The starting design is a nanobody that rests all three of its binding loops, the CDRs, against the helices of its target, a four helix bundle protein from Bacteroidota.

Target sequence: MEKNNIFNEKIFNFEDRLVRFAGECILFTRSLNKSYENEYYKNQIIRSSGSSSFNFGEAQGTITDKDFIIKVSMVVKELKESRNSLKILNYIKEGDENQRILMLNETEELIAIASKMIINKQ

Starting nanobody: EVKLVESGGGLVQPGGSLRLSCAASGFDFGLYLMGWYRQTPGKQRDLVADIGFLGGTLYGDSVKGRFTISRDNTKNTVYLQMNSLKPEDTAVYYCAANRGLSSSFQYWGQGTQVTVSS

In silico complex, binder last:
């Protein structure tokens, strides 16, 4: 039994993409040298990237457009926090440069998708 | 030019093992999400496994515990170790690649046939 239509299929793919992003963030942070600043930004990225997927999971269970917008706005907020943590690590050149750039690029794309979902509900 | 070349397919008895390889060229392999899909006649391609550029793996439900995806970034190669093969695993196996973390795979190989039969 499928509770999805074409639109719901796209939304479920977005959740998987958020989960993959959060998981790859965790794997990236394992490659960082131990230091106070790296441990701090590890914790921030793990929290924010994971929370983006949690909030989107909740958004799919909402009944009203208003509640959906609230939850997806939290997804955008958490992704923007993840983006800035990655920008800071990029500024101090921690980890592999190409991996940082790809993760930053993915964060931008995820923000754009989530923001479009909000616009389309208004 | 991006190339993905699968090898290692063949005929194997039920319960047997095969190891598929996909040699990649024309892109920075260490930055690509790599995957294995399979297709039987008349059906759509199904995800078998994929592996992120940092090594995280996902598996289709029907192959969990039997198949292992891995990658060797020094050889630009992704592998699929297939154990405990069943007749239901008979399919053409395709290597797929996409830059970054999206599983909207842009590049595909030509496929290699795996046949599980007595």
């Amino acid at each position: 039994m499928e509770k999805n239509n074409i639109f719901n299929e796209k939304i479920f793919n977005f959740e998987d993409r958020l989960v993959r992003f959060a998981g790859e963030c965790i794997l990236f942070t394992r490659s960082l040298n131990k230091s106070y600043e790296n441990e701090y930004y590890k914790n921030q990225i793990i929290r924010s990237s994971g929370s983006s997927s949690f909030n989107f999971g909740e958004a799919q269970g909402t009944i009203t457009d208003k509640d959906f917008i609230i939850k997806v706005s939290m997804v955008v907020k958490e992704l923007k926090e993840s983006r800035n943590s990655l920008k800071i690590l990029n500024y101090i050149k921690e980890g592999d440069e190409n991996q940082r750039i790809l993760m930053l690029n993915e964060t931008e794309e995820l923000i754009a998708i989530a923001s479009k979902m909000i616009i389309n509900k208004q | 030019e991006v190339k993905l070349v699968e090898s290692g397919g063949g005929l194997v008895q039920p319960g047997g093992s095969l190891r598929l390889s996909c040699a990649a060229s024309g892109f920075d392999f260490g930055l690509y999400l790599m995957g294995w899909y399979r297709q039987t006649p008349g059906k759509q391609r199904d995800l078998v496994a994929d592996i992120g550029f940092l090594g995280g793996t996902l598996y289709g439900d029907s192959v969990k515990g039997r198949f292992t995806i891995s990658r060797d970034n020094t050889k630009n190669t992704v592998y699929l170790q297939m154990n405990s093969l069943k007749p239901e695993d008979t399919a053409v196996y395709y290597c797929a690649a996409n830059r970054g973390l999206s599983s909207s795979f842009q590049y595909w190989g030509q496929g290699t046939q795996v046949t599980v039969s007595s």

All structures and outcomes here are computed rather than measured, with each effect judged by a structure prediction model's score for the interface.

The target's Arg20 forms a salt bridge with nanobody Asp50 and lies against nanobody Leu33 and Leu58. In CDR3, Leu101 makes a backbone hydrogen bond to that arginine and touches target Glu24 and Glu106. In CDR2, Leu54 makes a backbone hydrogen bond to Glu24, while nanobody Leu31, Phe53 and Arg99 gather around target Leu102.

Mutations are always in the nanobody. Each mutant is built from and compared with the reference, the best design so far, and only a superior mutant passes its mutations on.

## Positions 28 and 33

What do Asp28Thr and Leu33Ala do? The mutant is inferior by the score, and the model cannot place it confidently. Asp28 has no stable contact to lose, so the likelier cause is that alanine is too short to replace Leu33 against target Arg20.

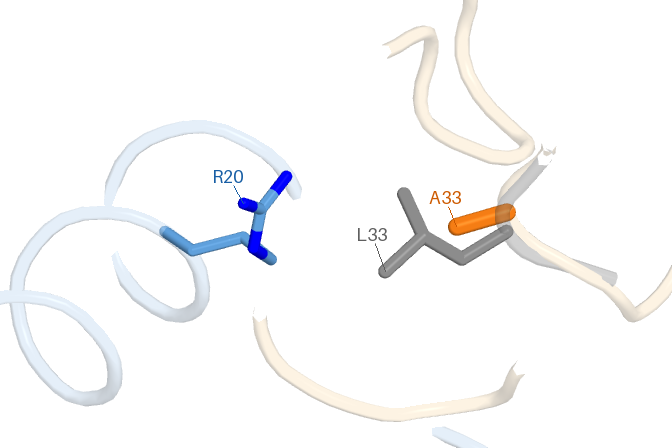
Leu33Ala overlaid on the reference pose near target Arg20, with the old side chain gray, the new one orange and target residues blue. Dashes in these pictures mark polar contacts in a single prediction; the text counts only contacts that most of the models share.

## Positions 31, 53 and 58

How about Leu31Asn, Phe53Trp and Leu58Arg? The score rates this trio inferior, and no reliable pose emerges. Two mutations alter side chains touching target Leu102. The third puts a positive charge where leucine meets target Arg20, which may cause repulsion.

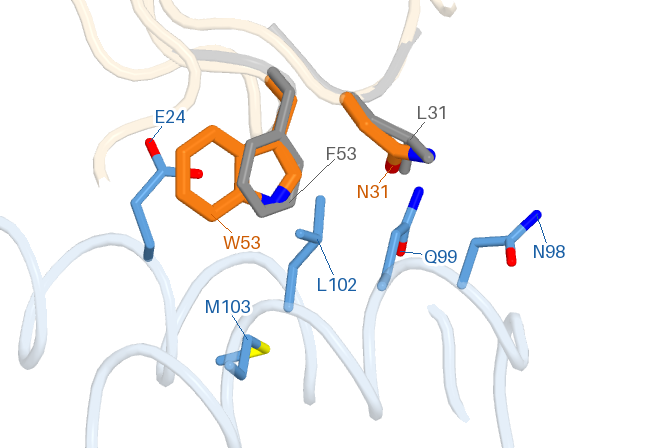
Phe53Trp and Leu31Asn on the reference pose, near target Asn98, Gln99 and Leu102.

## Positions 100 and 101

What follows from Gly100Ala and Leu101Ile? The result is far inferior by the score, with an uncertain pose. Gly100 only grazes target Leu102, whereas Leu101 is well engaged. Isoleucine is similarly hydrophobic but branches closer to the backbone, so shape may matter here.

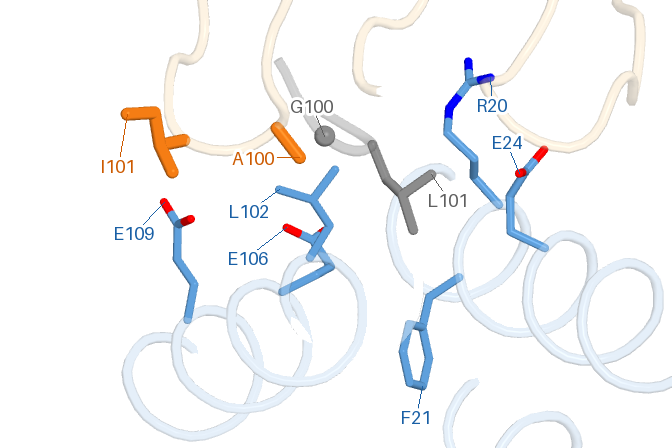
Leu101Ile and Gly100Ala on the reference pose, near target Arg20, Glu24 and Glu106.

## Positions 31, 33 and 56

How do Leu31Phe, Leu33Trp and Gly56Ser fare? By the score they are far inferior, and the model finds no convincing placement. Rings may be too bulky where the two leucines meet target Leu102 and Arg20.

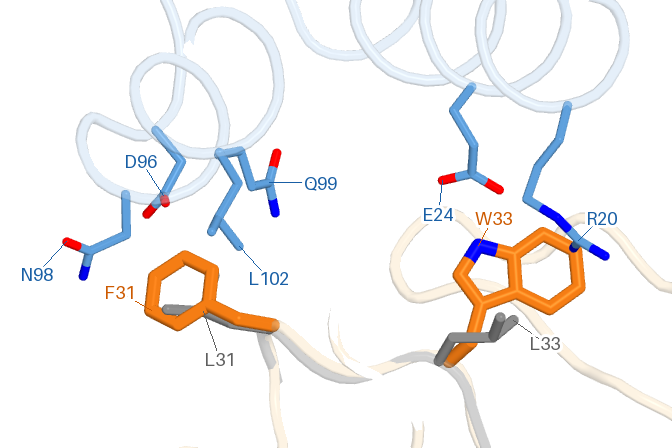
Leu31Phe and Leu33Trp on the reference pose, near target Arg20, Asn98 and Leu102.

## Positions 31 and 54

What about two tyrosines, Leu31Tyr and Leu54Tyr? This mutant scores as far inferior and has no dependable pose. Leu54 sits against a patch including target Leu27 and Phe28, which a larger ring with a polar tip may fit poorly.

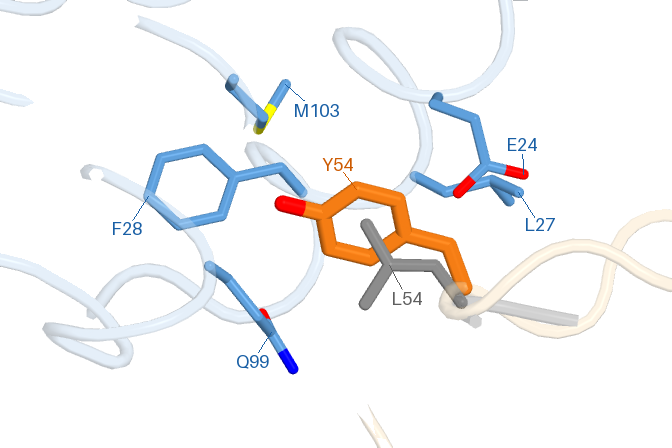
Leu54Tyr on the reference pose, near target Glu24, Leu27 and Phe28.

## Positions 52 and 102

What happens with Gly52His and Ser102Trp? The pair is inferior by a wide margin in the score. The original small residues just brush target Glu24 and Arg17, respectively. Their replacements may crowd the interface, though there is no trustworthy pose to show it.

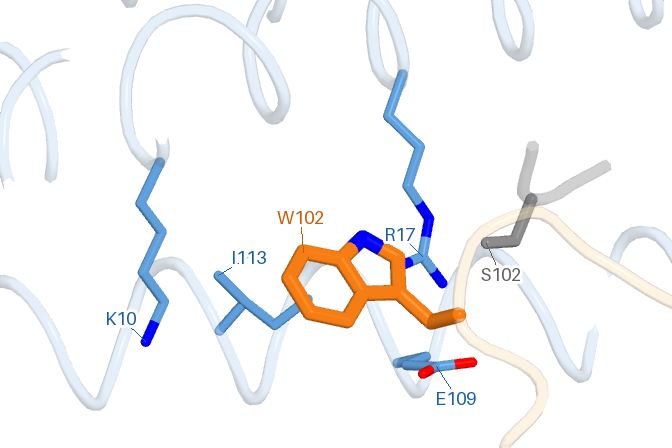
Ser102Trp on the reference pose, near target Arg17 and Glu109.

## Positions 50, 52 and 103

Where do Asp50Gln, Gly52Tyr and Ser103Leu lead? They give a far inferior score and an unsettled pose. Neutral glutamine cannot reproduce the salt bridge to target Arg20, and the other mutations add bulk at lightly touching positions. Either could be costly.

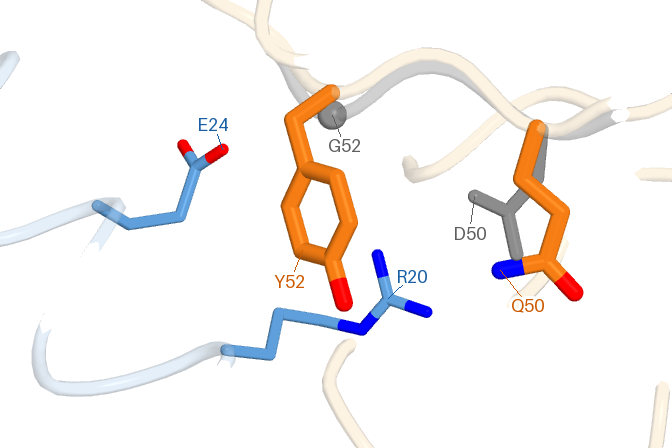
Gly52Tyr and Asp50Gln on the reference pose, near target Arg20 and Glu24.

## Positions 33 and 103

What if side chains shrink, with Leu33Val and Ser103Gly? The mutant is far inferior by the score and cannot be placed reliably. Leu33 leans on target Arg20 while Ser103 hardly reaches it, which points to the valine but does not explain so large a drop.

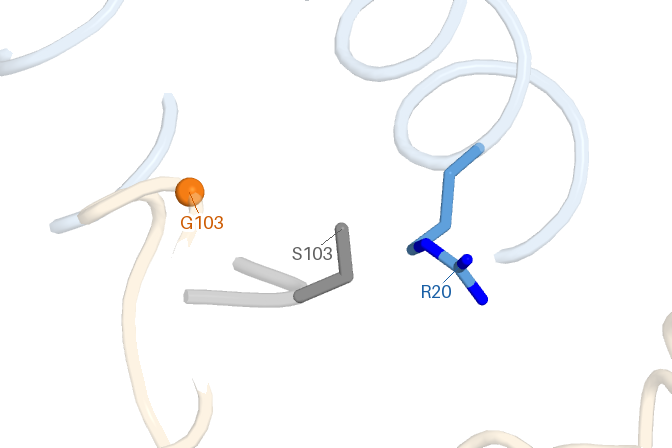
Ser103Gly on the reference pose, near target Arg20.

## Positions 50 and 52

How does Asp50Tyr with Gly52Lys compare? The score marks it far inferior, with the pose in doubt. Target Arg20 loses its acidic partner while a positive lysine arrives nearby, plausibly turning attraction into repulsion.

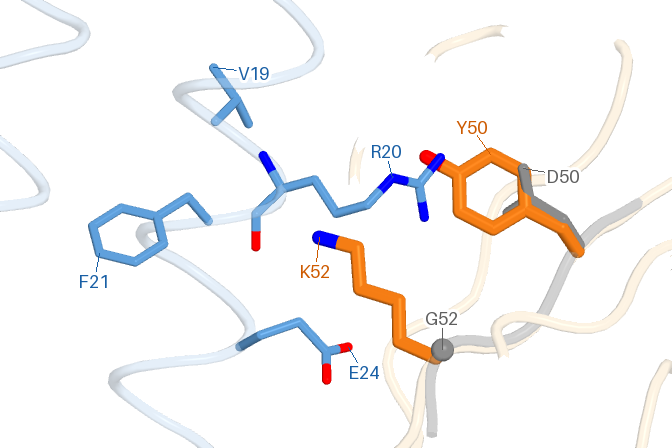
Asp50Tyr and Gly52Lys on the reference pose, near target Arg20 and Glu24.

## Positions 54 and 101

What comes of Leu54Ala and Leu101Phe? They prove far inferior by the score, leaving no clear pose. Both leucines lie against target Glu24. Alanine may fill too little of one site, and phenylalanine may overfill the other.

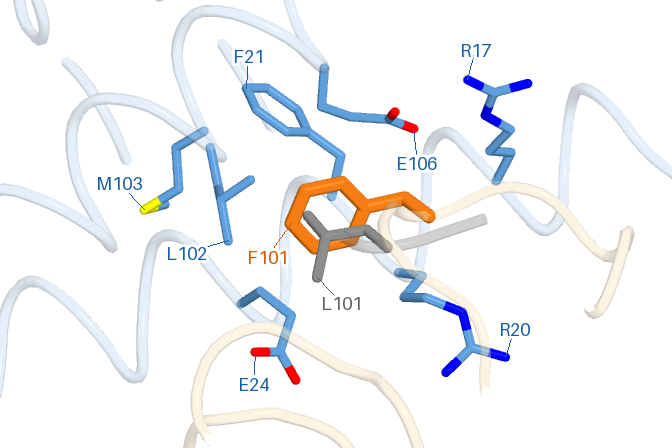
Leu101Phe on the reference pose, near target Arg20, Phe21, Glu24 and Glu106.

## Positions 54, 55 and 99

And Leu54Glu, Gly55Met and Arg99Phe? This combination scores as far inferior, without a credible placement. Glutamate replaces a hydrophobic contact with a negative charge beside target Glu24, a probable mismatch, although the other mutations may contribute.

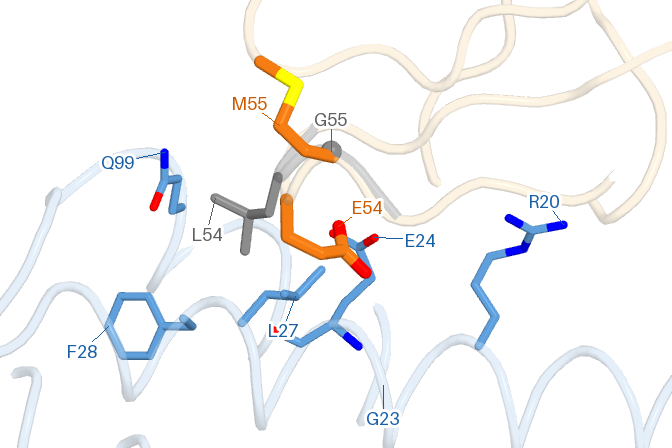
Leu54Glu and Gly55Met on the reference pose, near target Glu24, Leu27 and Phe28.

## Positions 101 and 102

How does CDR3 take Leu101Thr and Ser102Asp? The mutant is far inferior by the score, and its pose is unresolved. Aspartate could in principle pair with target Arg17, but the smaller, polar threonine probably gives up leucine's packing.

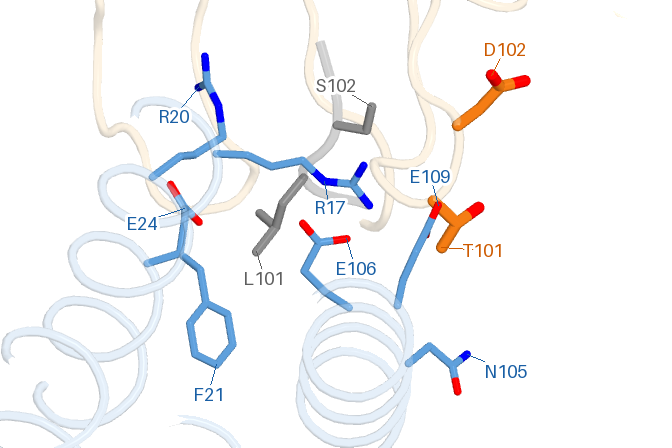
Leu101Thr and Ser102Asp on the reference pose, near target Arg17, Arg20 and Glu106.

## Positions 33 and 99

What is the effect of Leu33Glu and Arg99Ser? The score is far inferior, and no firm pose appears. The original residues lie against target Arg20 and Leu102, respectively. Offering Arg20 another acid apparently does not compensate for disturbing those contacts.

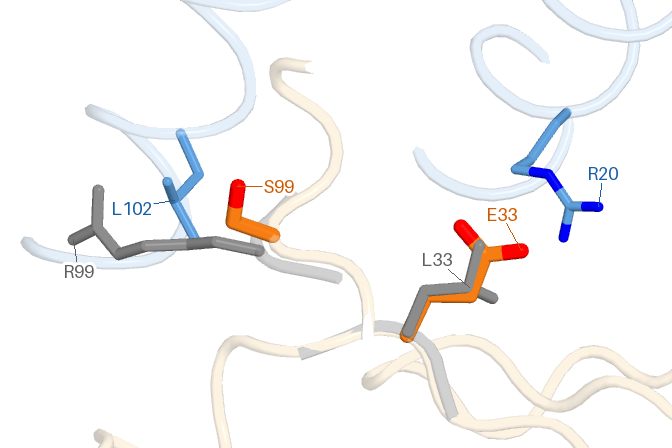
Leu33Glu and Arg99Ser on the reference pose, near target Arg20 and Leu102.

## Positions 31, 54 and 100

What do Leu31Asn, Leu54Val and Gly100Asn do together? The mutant is superior by the score and becomes the reference. Where glycine made little contact, Asn100 lies against target Arg17 and hydrogen bonds to target Glu109. Val54 stays hydrophobic and keeps the backbone bond to target Glu24, though it loses Phe28. Asn31 retains target Leu102 but not Asn98.

Other contacts shift too. Nanobody Phe53 gains a backbone bond to Glu24, Ser102 settles against Arg17, and Ser103 hydrogen bonds to target Asn13. Meanwhile, nanobody Leu33, Phe53 and Arg99 let go of target Arg20, Gln99 and Leu102, respectively. Asparagine's amide seems well suited to the charged surface by CDR3, but no single mutation can be credited.

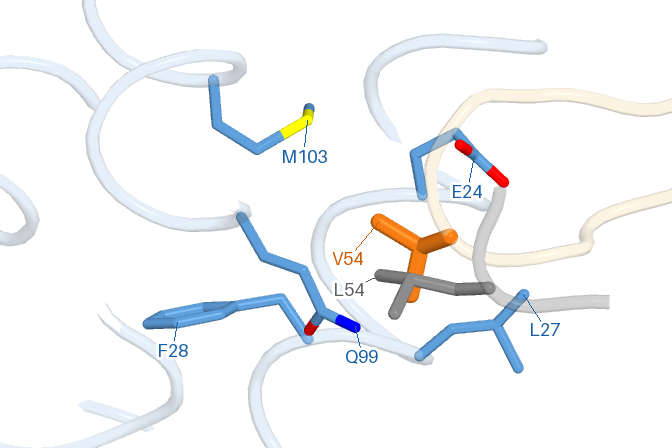
Leu54Val among target Glu24, Leu27, Phe28 and Gln99.

## Positions 53 and 104

How do Phe53Trp and Ser104Asn fare? The score rates them superior, so both carry forward. Trp53 keeps the backbone bond to target Glu24 and the contact with Leu102, and its larger ring also reaches target Glu106. Asn104 loses serine's hydrogen bond to target Asn13, while nanobody Leu33 returns to Arg20.

The broader packing plausibly outweighs the lost bond. Both Leu31Asn and Phe53Trp appeared earlier in an inferior mutant, which casts suspicion on their companion there, Leu58Arg.

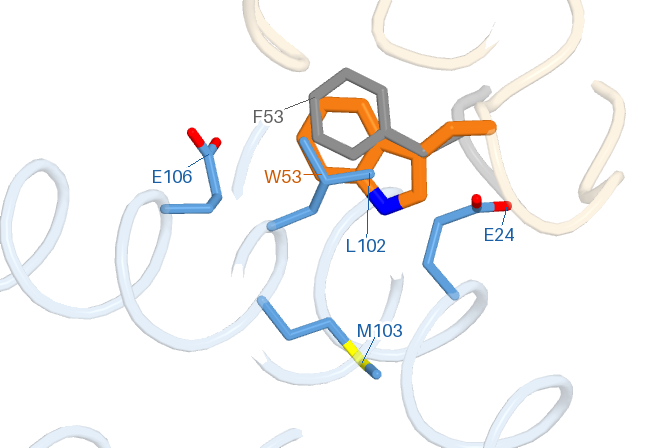
Phe53Trp among target Glu24, Leu102, Met103 and Glu106.

## Positions 30 and 101

What about Gly30Leu and Leu101Asp? This pair is far inferior by the score and yields no reliable pose. Gly30 only skims the target, but Leu101 now nestles among target Arg20, Phe21, Glu24 and Glu106. Aspartate would put a negative charge near two glutamates, a likely penalty.

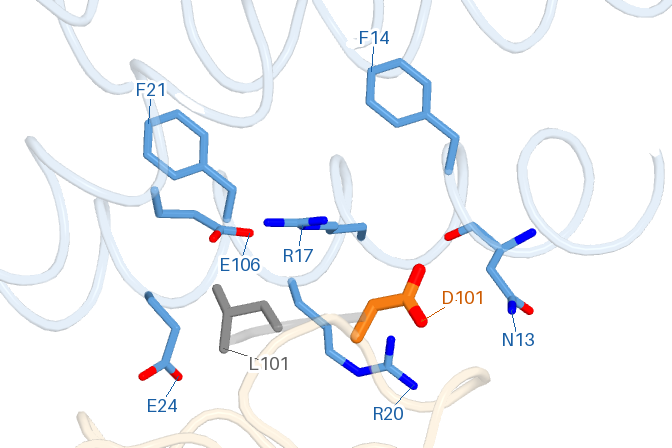
Leu101Asp on the reference pose, near target Arg20, Phe21, Glu24 and Glu106.

## Positions 33 and 100

What changes with Leu33Val and Asn100Thr? The mutant is inferior by the score, so the reference stands. Val33 loses the contact with target Arg20. Thr100 only grazes target Arg17, Glu106 and Glu109, without asparagine's hydrogen bond. Both replacements seem to lack the necessary reach.

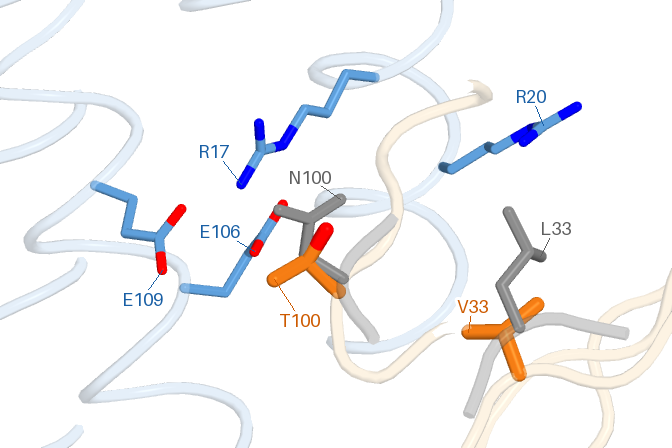
Asn100Thr and Leu33Val with target Arg17, Arg20, Glu106 and Glu109.

## Positions 56 and 103

Where do Gly56Phe and Ser103Gly lead? The result is superior by the score, and both mutations stay. Phe56 preserves glycine's backbone bond to target Glu24 and spreads its ring across target Val19, Arg20, Gly23 and Glu24. Having no side chain, Gly23 probably leaves room for it.

Nanobody Trp53 and Gly55 also gain hydrogen bonds to Glu24. Gly103 gives up serine's bond to target Asn13, so the phenylalanine is the likelier source of the gain.

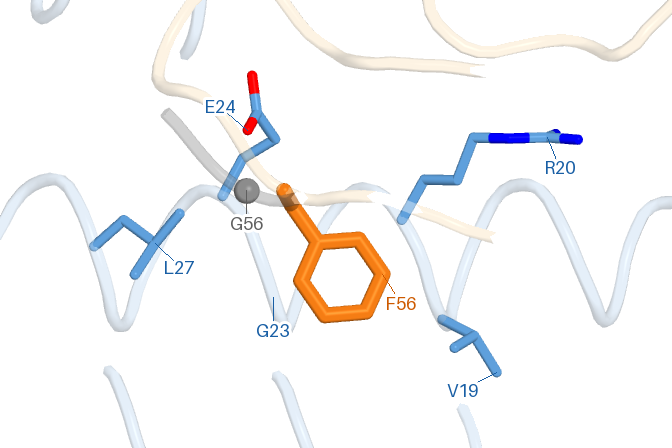
Gly56Phe with target Val19, Arg20, Gly23, Glu24 and Leu27.

## What this target wants

That mutant is the best design overall, far superior to the start by the score and with a confidently predicted interface. It carries Leu31Asn, Phe53Trp, Leu54Val, Gly56Phe, Gly100Asn, Ser103Gly and Ser104Asn.

Final nanobody: EVKLVESGGGLVQPGGSLRLSCAASGFDFGNYLMGWYRQTPGKQRDLVADIGWVGFTLYGDSVKGRFTISRDNTKNTVYLQMNSLKPEDTAVYYCAANRNLSGNFQYWGQGTQVTVSS

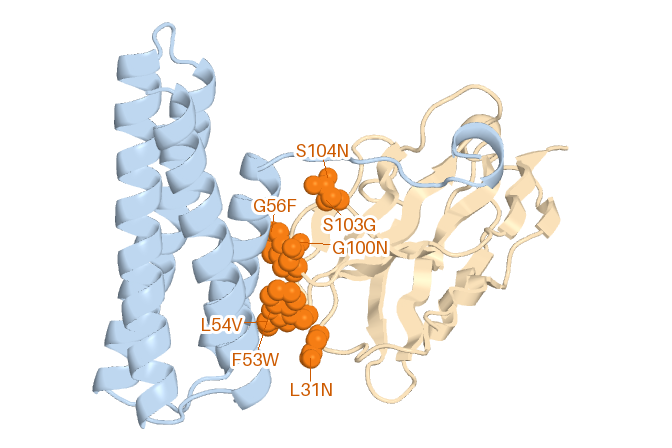
The final complex, with the target pale blue, the nanobody pale orange and side chains that differ from the start as orange spheres.

Because mutations always came in groups, preferences at single positions are inferences. The predictions favor a binder built around target Arg20 and Glu24. For the arginine, that means an acid at nanobody position 50 and leucines at 33, 58 and 101. For the glutamate, it means backbone hydrogen bonds from nanobody positions 53 to 56.

Around that core, they favor aromatic rings at 53 and 56, a medium-sized aliphatic residue at 54, and asparagines at 31 and 100 to hydrogen bond with target Asn98 and Glu109. They disfavor bulk at 52, rings at 31, acids at 54 or 101, and replacing the nanobody's Asp50, Leu33 or Leu101, even when a leucine gives way to a close relative.